Interviewer: How does a binder grip a surface built mostly of loops, where acidic side chains sit among glycines that offer only backbone? That is the problem at this site on endo-chitosanase B from Aspergillus oryzae.

The target sequence is: YDLPDNLKQIYEKHKGKCSKVYQKGFTNGGHSDGKSFEYCGDIEGAIFMHSSAKGGQYTNMDVDCDGANNSAGKCSNDPSGQGVTAFKDEVKKFGIPDLDANLHPYIVFGNEEHSPQFKPQKYGMEPLSVMAVVCNGKLHYGIWGDTNGGTSTGEASLSMAELCFPEEKPDGDHGHDDNDVLYIGFTGKDAVPGKSANWKAKKTEDFEDSIKSIGDKLVAGLKA

The starting nanobody (VHH) is: EVQLLESGGGLVQPGGSLRLSCAASGFTFDEYRMSWVRQAPGKGPEWVSGIWAGGRTAYYADSVKGRFTISRDNSKNTLYLQMNSLRAEDTAVYYCAKKGRPRRGGGSGYRGQGTLVTVSS

This is the structural model for those sequences.
Amino acid sequence: YDLPDNLKQIYEKHKGKCSKVYQKGFTNGGHSDGKSFEYCGDIEGAIFMHSSAKGGQYTNMDVDCDGANNSAGKCSNDPSGQGVTAFKDEVKKFGIPDLDANLHPYIVFGNEEHSPQFKPQKYGMEPLSVMAVVCNGKLHYGIWGDTNGGTSTGEASLSMAELCFPEEKPDGDHGHDDNDVLYIGFTGKDAVPGKSANWKAKKTEDFEDSIKSIGDKLVAGLKA
Amino acid sequence: EVQLLESGGGLVQPGGSLRLSCAASGFTFDEYRMSWVRQAPGKGPEWVSGIWAGGRTAYYADSVKGRFTISRDNSKNTLYLQMNSLRAEDTAVYYCAKKGRPRRGGGSGYRGQGTLVTVSS
């Protein structure tokens, strides 16, 4: 989707420094910039990923293939053989066995079972809530669909990587390495699409379109 | 360099038990979730179980729930799979796998060379 002016201003404003650091000391999956990754609260009503490295950055996008059909399609070359998302039991209410990384644009958000850790629910973010992703000069919507059981950040479903970086031809083994992706999690129950999302969509674009009206309202509410 | 070395495979009768181990080196073990993946002869890889970095949260494929237990000892950089009530369909090469994104273009995760488990009467 086209990137609205308020998100362009947010992207430029918050890149340099996070003043309200919720938790720091995370990594980007062993790429670079050490333990400079952090969850930032500088945007009212939202949580976003930031890096303090190199005078301020956002994050990368590694491909996550957890969920249903985790060895199918372009996820078939993921050597780690990932299995389930953190919210598998939550999505069963919507008639699917788990999220599908080939289909549902989801973001891996939060870090658990390590010191440091960050639990987005403690700050008002809900499982399966809409997230905004600023990537490749565009806006895309996904959901908070998984959490990291370690220190890594900067991960999204294959389908999200295909929306953001189609020319880079992402797959289970190839993501986006530059730290220029802004992941925005929205707090509050108004961010949860519930049954209004098209969980049984056959195309990624149909799923994203089903959450767009919620995403657009949330984005319009953000102040630069 | 990431190294994962599986051991503990062998021949066992149906209903028997085995314990697999995976010695890990070349990375900070307690920062990454780990998994077991198996591959039966002539079949594609199948995820079996995963465990978060701290060792407290574990997930299982439906085919092994209640029979297999994943665990880790972060002080020894070792991953384990306790396999009980083994069945013929559990026959496969079992791989230890590290989730992570250590480099662009060359692999988002790693697995070892595997250990063979054969369940036969």

Designer: All structures and binding effects here are computed, not measured. Numbering runs sequentially along each chain, without an antibody scheme. Each variant is compared with the parent sequence, the best design so far.

Interviewer: What verdict would you give E31D, A97K and R101T together?

Designer: Favourable; predicted binding goes up, and all three carry forward. In CDR1, Asp31 keeps the salt bridge to target Lys35 and adds a hydrogen bond to target His114. In CDR3, Lys97 gains a salt bridge to target Asp78. Thr101 gives up arginine's bridge to target Asp62 but rests against it and hydrogen-bonds to the neighbouring Val63 backbone. The pose also shifts, and no single substitution can take the credit.

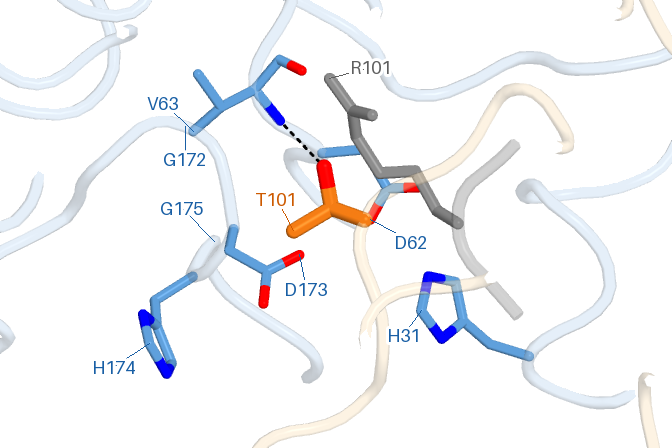
R101T, with the old side chain gray, the new one orange, and target residues including His31, Asp62 and Val63 blue. Each close-up shows one of several predicted models, with close polar atoms joined by dashes; a bond that most other predictions lack is treated as absent in the text.

Interviewer: Would W52R with R56Y make the binder better?

Designer: Probably not; it looks far worse in the prediction. In CDR2, Arg52 gains a salt bridge to target Glu112 but loses tryptophan's hydrogen bond to target Gln82. Tyr56 keeps its predecessor's contacts with target Glu113, while binder Gly54 and Gly55 lose theirs. Complementary charge may be a poor replacement for a broad ring.

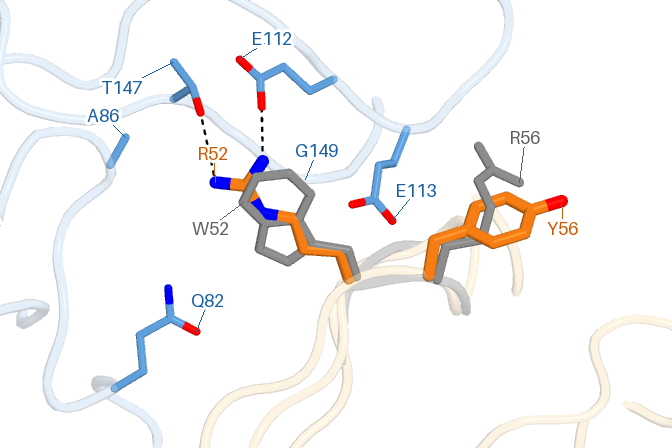
W52R and R56Y with target Gln82, Glu112 and Glu113.

Interviewer: If we introduced Y32T, S35T and T57N, should we expect improvement?

Designer: No, expect a large decline. In the parent sequence, Tyr32 lies against target Gly29, Ser35 grazes target Ser80, and Thr57 hydrogen-bonds to target Glu113. The variant cannot be placed reliably, so the cause is unresolved.

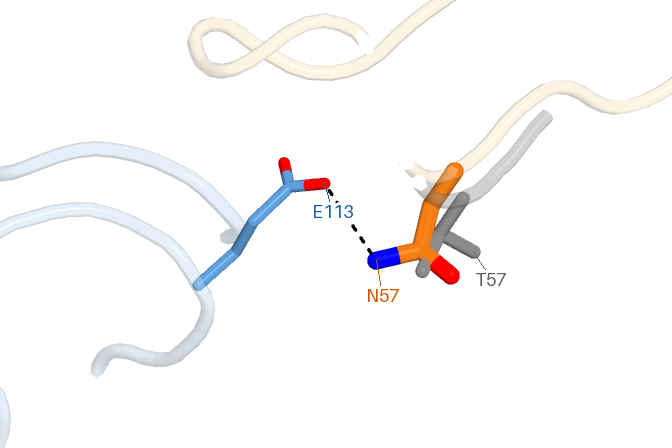
T57N with target Glu113.

Interviewer: Does the Y59L variant bind more tightly than the parent sequence?

Designer: No, less tightly, as modelled. Tyr59 spans target Gln82 and Val84, whereas leucine reaches only Gln82. The aromatic ring's longer reach probably matters.

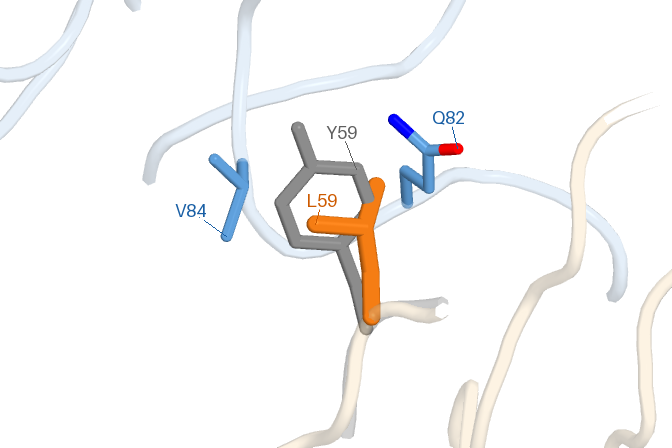
Y59L with target Gln82 and Val84.

Interviewer: What do W52R, K97A and T101R do to affinity?

Designer: They sharply reduce predicted affinity. The tryptophan goes, along with Lys97's bridge to target Asp78 and Thr101's fit against target Asp62. No dependable complex emerges to separate these losses.

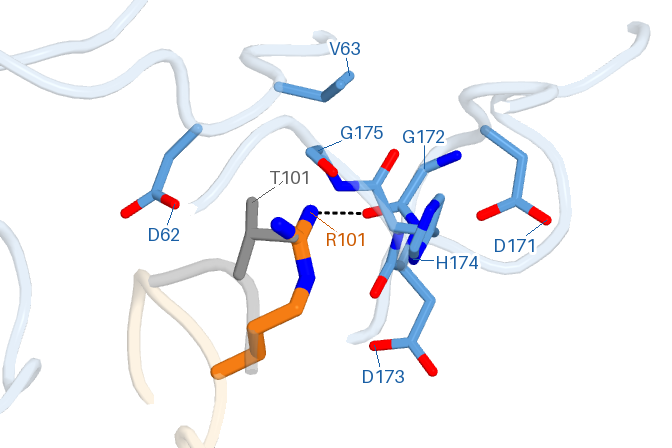
T101R with target Asp62, Val63 and Asp173.

Interviewer: Briefly: W52A and binding?

Designer: It badly impairs predicted binding, leaving no trustworthy pose. This isolates Trp52, which covers target Glu112, Glu113 and Gly149 and hydrogen-bonds to target Gln82. A methyl group offers little surface and no donor, suggesting that the indole is an anchor.

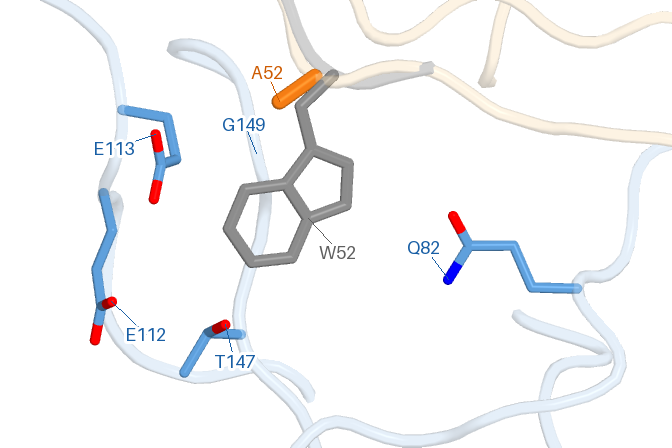
W52A with target Gln82, Glu112, Glu113 and Gly149.

Interviewer: What is your verdict on S35A, W52H and G109N?

Designer: Very unfavourable; computed binding goes far down, and the placement is uncertain. Binder Ser35 and Gly109 only brush the target beforehand. Shrinking Trp52 to histidine is the natural suspect, given the alanine result, though it is not isolated here.

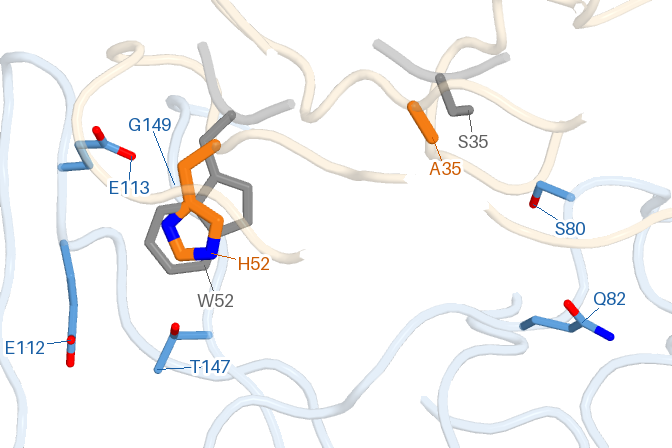
W52H and S35A with target Ser80, Gln82 and Glu113.

Interviewer: Would A53Q make the binder better?

Designer: Probably not; the prediction is far worse, with no settled binding mode. Ala53 makes a backbone-to-backbone hydrogen bond with target Gly149. Such a close approach may leave no room for glutamine.

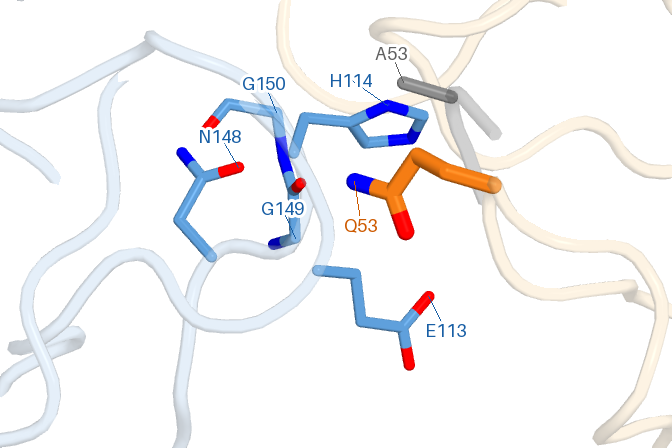
A53Q with target Glu113, His114 and Gly149.

Interviewer: With A53H, should we expect improvement?

Designer: No, expect a steep decline, again without a reliable pose. A ring fails as a flexible amide does, which points to bulk beside target Gly149 as the problem.

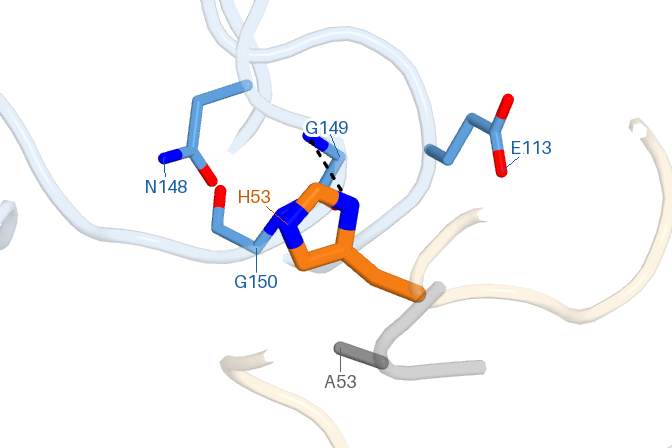
A53H with target Asn148, Gly149 and Gly150.

Interviewer: Does the variant with D31H, Y32S and K97L bind more tightly?

Designer: No, it is predicted to bind less tightly. His31 hydrogen-bonds to target His114 and Thr151, and Leu97 meets target Pro79 and Ser80, but the salt bridges to target Lys35 and Asp78 disappear. Ser32 loses tyrosine's contact with target Gly29, and the pose shifts. Any of these changes could contribute.

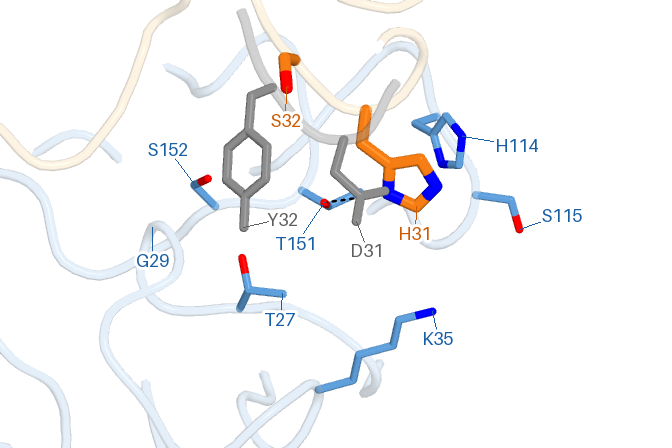
D31H and Y32S with target Gly29, Lys35, His114 and Thr151.

Interviewer: What do A53T and K97H do to affinity?

Designer: They greatly reduce modelled affinity, and no credible arrangement emerges. Branched threonine may crowd the approach to target Gly149, while histidine, shorter and mostly neutral, is unlikely to replace lysine at target Asp78.

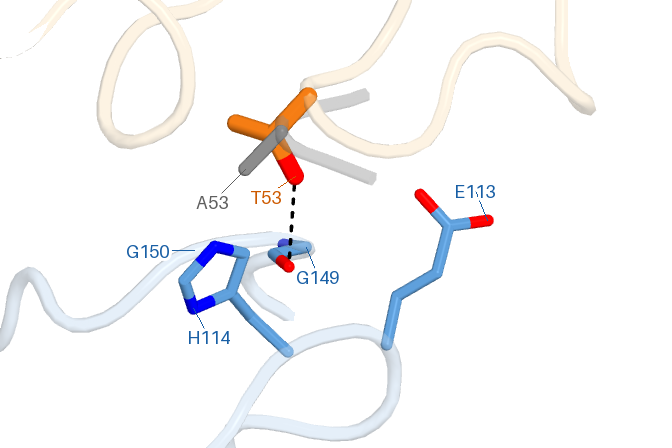
A53T with target Glu113, His114 and Gly149.

Interviewer: Briefly: R104Y and binding?

Designer: It severely impairs computed binding. Arg104 hydrogen-bonds to the backbones of target Glu168 and Gly175 and lies against target His174, whereas tyrosine finds no lasting contact. Arginine's reach and multiple donors seem suited to those backbone carbonyls.

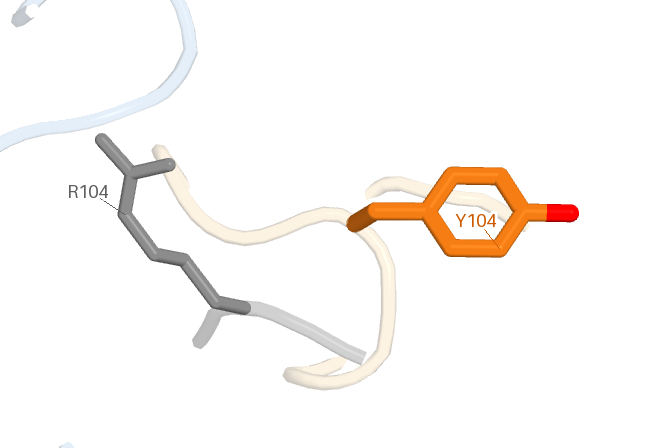
R104Y, with the old binder laid onto the new pose and no target residue close enough to draw.

Interviewer: What verdict would you give R33P with G106S?

Designer: Favourable; predicted binding goes up, and both join the parent sequence. Pro33 sits against target Gly149, giving up arginine's salt bridge to target Asp66 and hydrogen bond to target Gln82. Binder Lys99 now pairs with that aspartate, which may offset the loss, and proline may stiffen CDR1. Ser106 has no stable target contact, but its contribution cannot be excluded.

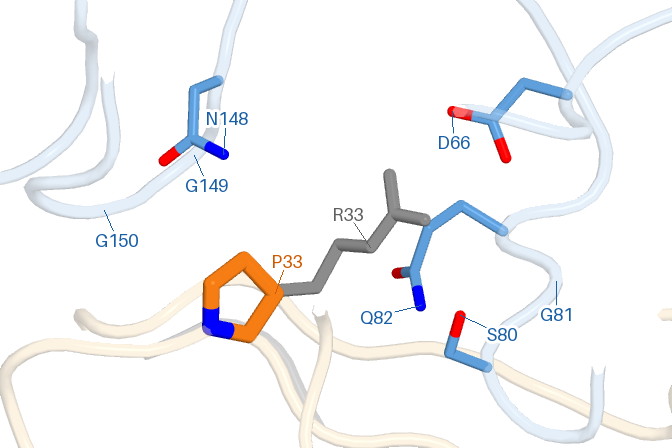
R33P with target Asp66, Gln82 and Gly149.

Interviewer: Would T57V with K97A make the binder better?

Designer: Probably not; it looks worse as modelled. Valine matches threonine's shape but lacks the hydroxyl that bonds to target Glu113. Ala97 still touches target Ser80. Lys97 shows no salt bridge in this parent sequence, though its charge may still help near target Asp78.

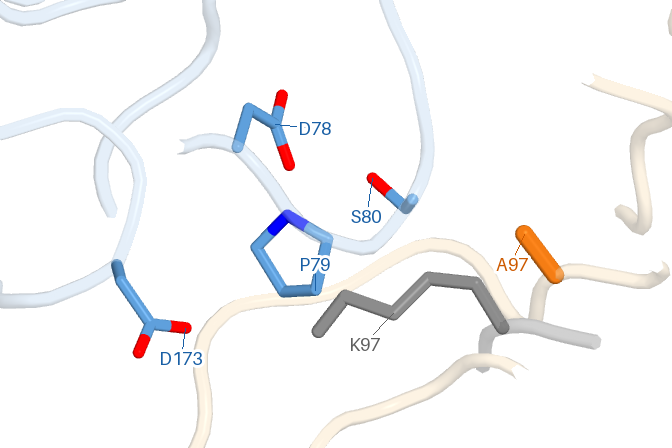
K97A with target Asp78, Pro79 and Ser80.

Interviewer: If we introduced K97V, K99S and T101Q, should we expect improvement?

Designer: No, expect a decline. Val97 retains contact with target Ser80, and Gln101 keeps much of threonine's footprint. Ser99, however, loses lysine's salt bridges to target Asp64, Asp66 and Glu155. Leaving that acidic cluster without its partner is the likeliest cause, although it is not isolated.

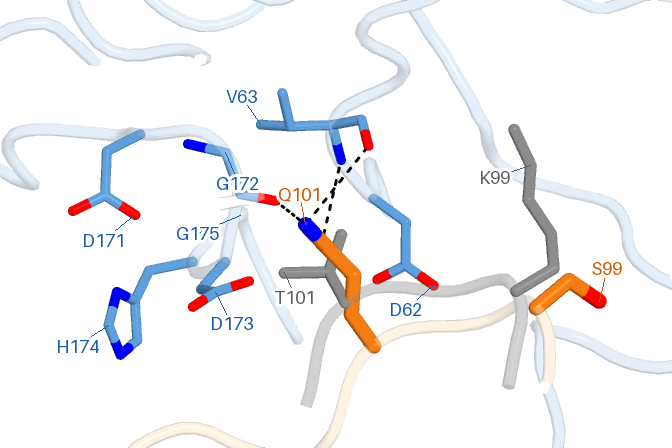
T101Q and K99S with target Asp62, Val63 and Asp173.

Interviewer: Does the G55T variant bind more tightly?

Designer: No, far less tightly by prediction, with no clear pose. The Gly55 backbone hydrogen-bonds to target Glu113. A branched side chain may distort a turn that glycine adopts easily.

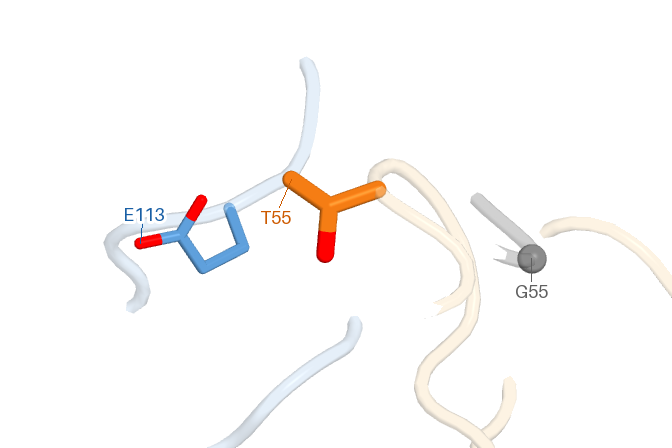
G55T with target Glu113, the old binder laid onto the new pose.

Interviewer: What do P33N, I51S and R56Y do to affinity?

Designer: They reduce expected affinity greatly. Yet Asn33 adds hydrogen bonds to the target's Gly149 and Gly150 backbone, Tyr56 retains contact with target Glu113, and neither residue at position 51 steadily touches the target. Binder Asp31 loses bonds to target His114 and Thr151, but the contacts hardly explain so large a drop. Removing Ile51 might loosen the nanobody's own core.

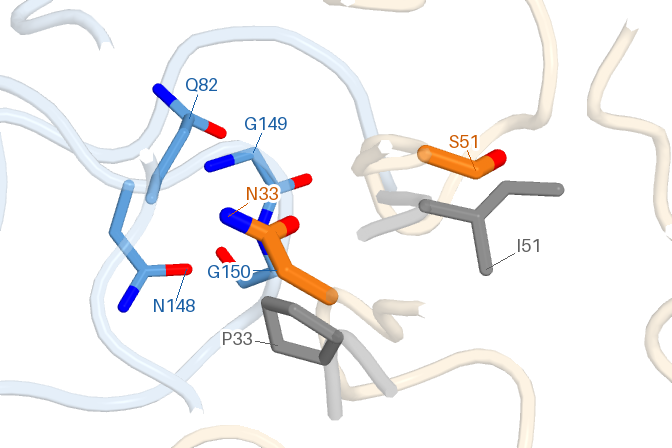
P33N and I51S with target Gln82, Gly149 and Gly150.

Interviewer: Briefly: G54S and binding?

Designer: It improves predicted binding and is kept. Glycine bonds to target Glu113 through its backbone, while serine uses its hydroxyl and also rests against the glutamate. Binder Gly55 and Arg56 lose their backbone bonds to that residue, so a well-placed hydroxyl appears to be worth the trade.

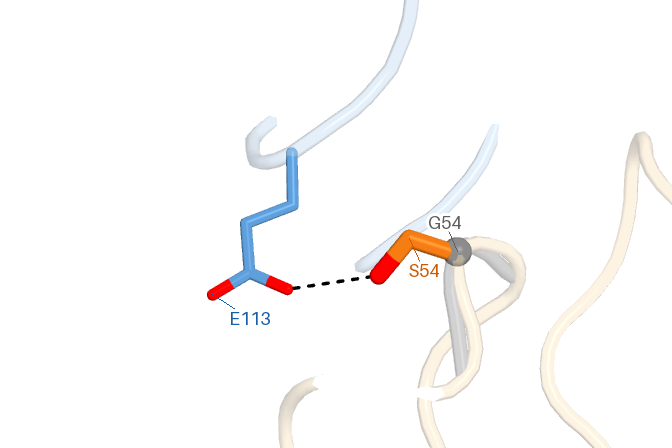
G54S with target Glu113.

Interviewer: Which design is best overall?

Designer: The one carrying E31D, R33P, G54S, A97K, R101T and G106S. It is predicted to bind far better than the start, with a confidently modelled interface.

Its sequence is: EVQLLESGGGLVQPGGSLRLSCAASGFTFDDYPMSWVRQAPGKGPEWVSGIWASGRTAYYADSVKGRFTISRDNSKNTLYLQMNSLRAEDTAVYYCKKKGTPRRGSGSGYRGQGTLVTVSS

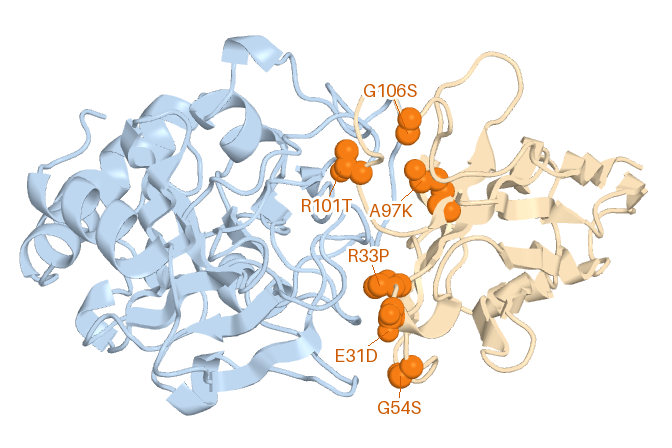
The whole final complex, target pale blue and binder pale orange, with side chains that differ from the start as orange spheres.

Interviewer: What does this target want from a binder?

Designer: The predictions favour aromatic surface and small residues in CDR2. Single substitutions support Trp52 against target Glu112 and Glu113, Tyr59 across target Gln82 and Val84, a compact Ala53 beside target Gly149, and Ser54 followed by Gly55 near target Glu113. They also support Arg104 in CDR3 as a donor to the target's backbone.

Less directly, combined substitutions favour Lys99 at the acidic cluster, Lys97 near target Asp78, and Asp31 facing target Lys35, along with Tyr32's ring, a compact Pro33, and hydroxyls at Thr57 and Thr101.

The predictions argue against shrinking the binder's aromatics at 52 and 59, adding bulk at 53 or 55, or trading Arg104 for tyrosine. Nor do they reward positive charge everywhere on this acidic surface: arginines at 33 and 101 both disappear in improved variants, so a charge seems to help only where its side chain also fits.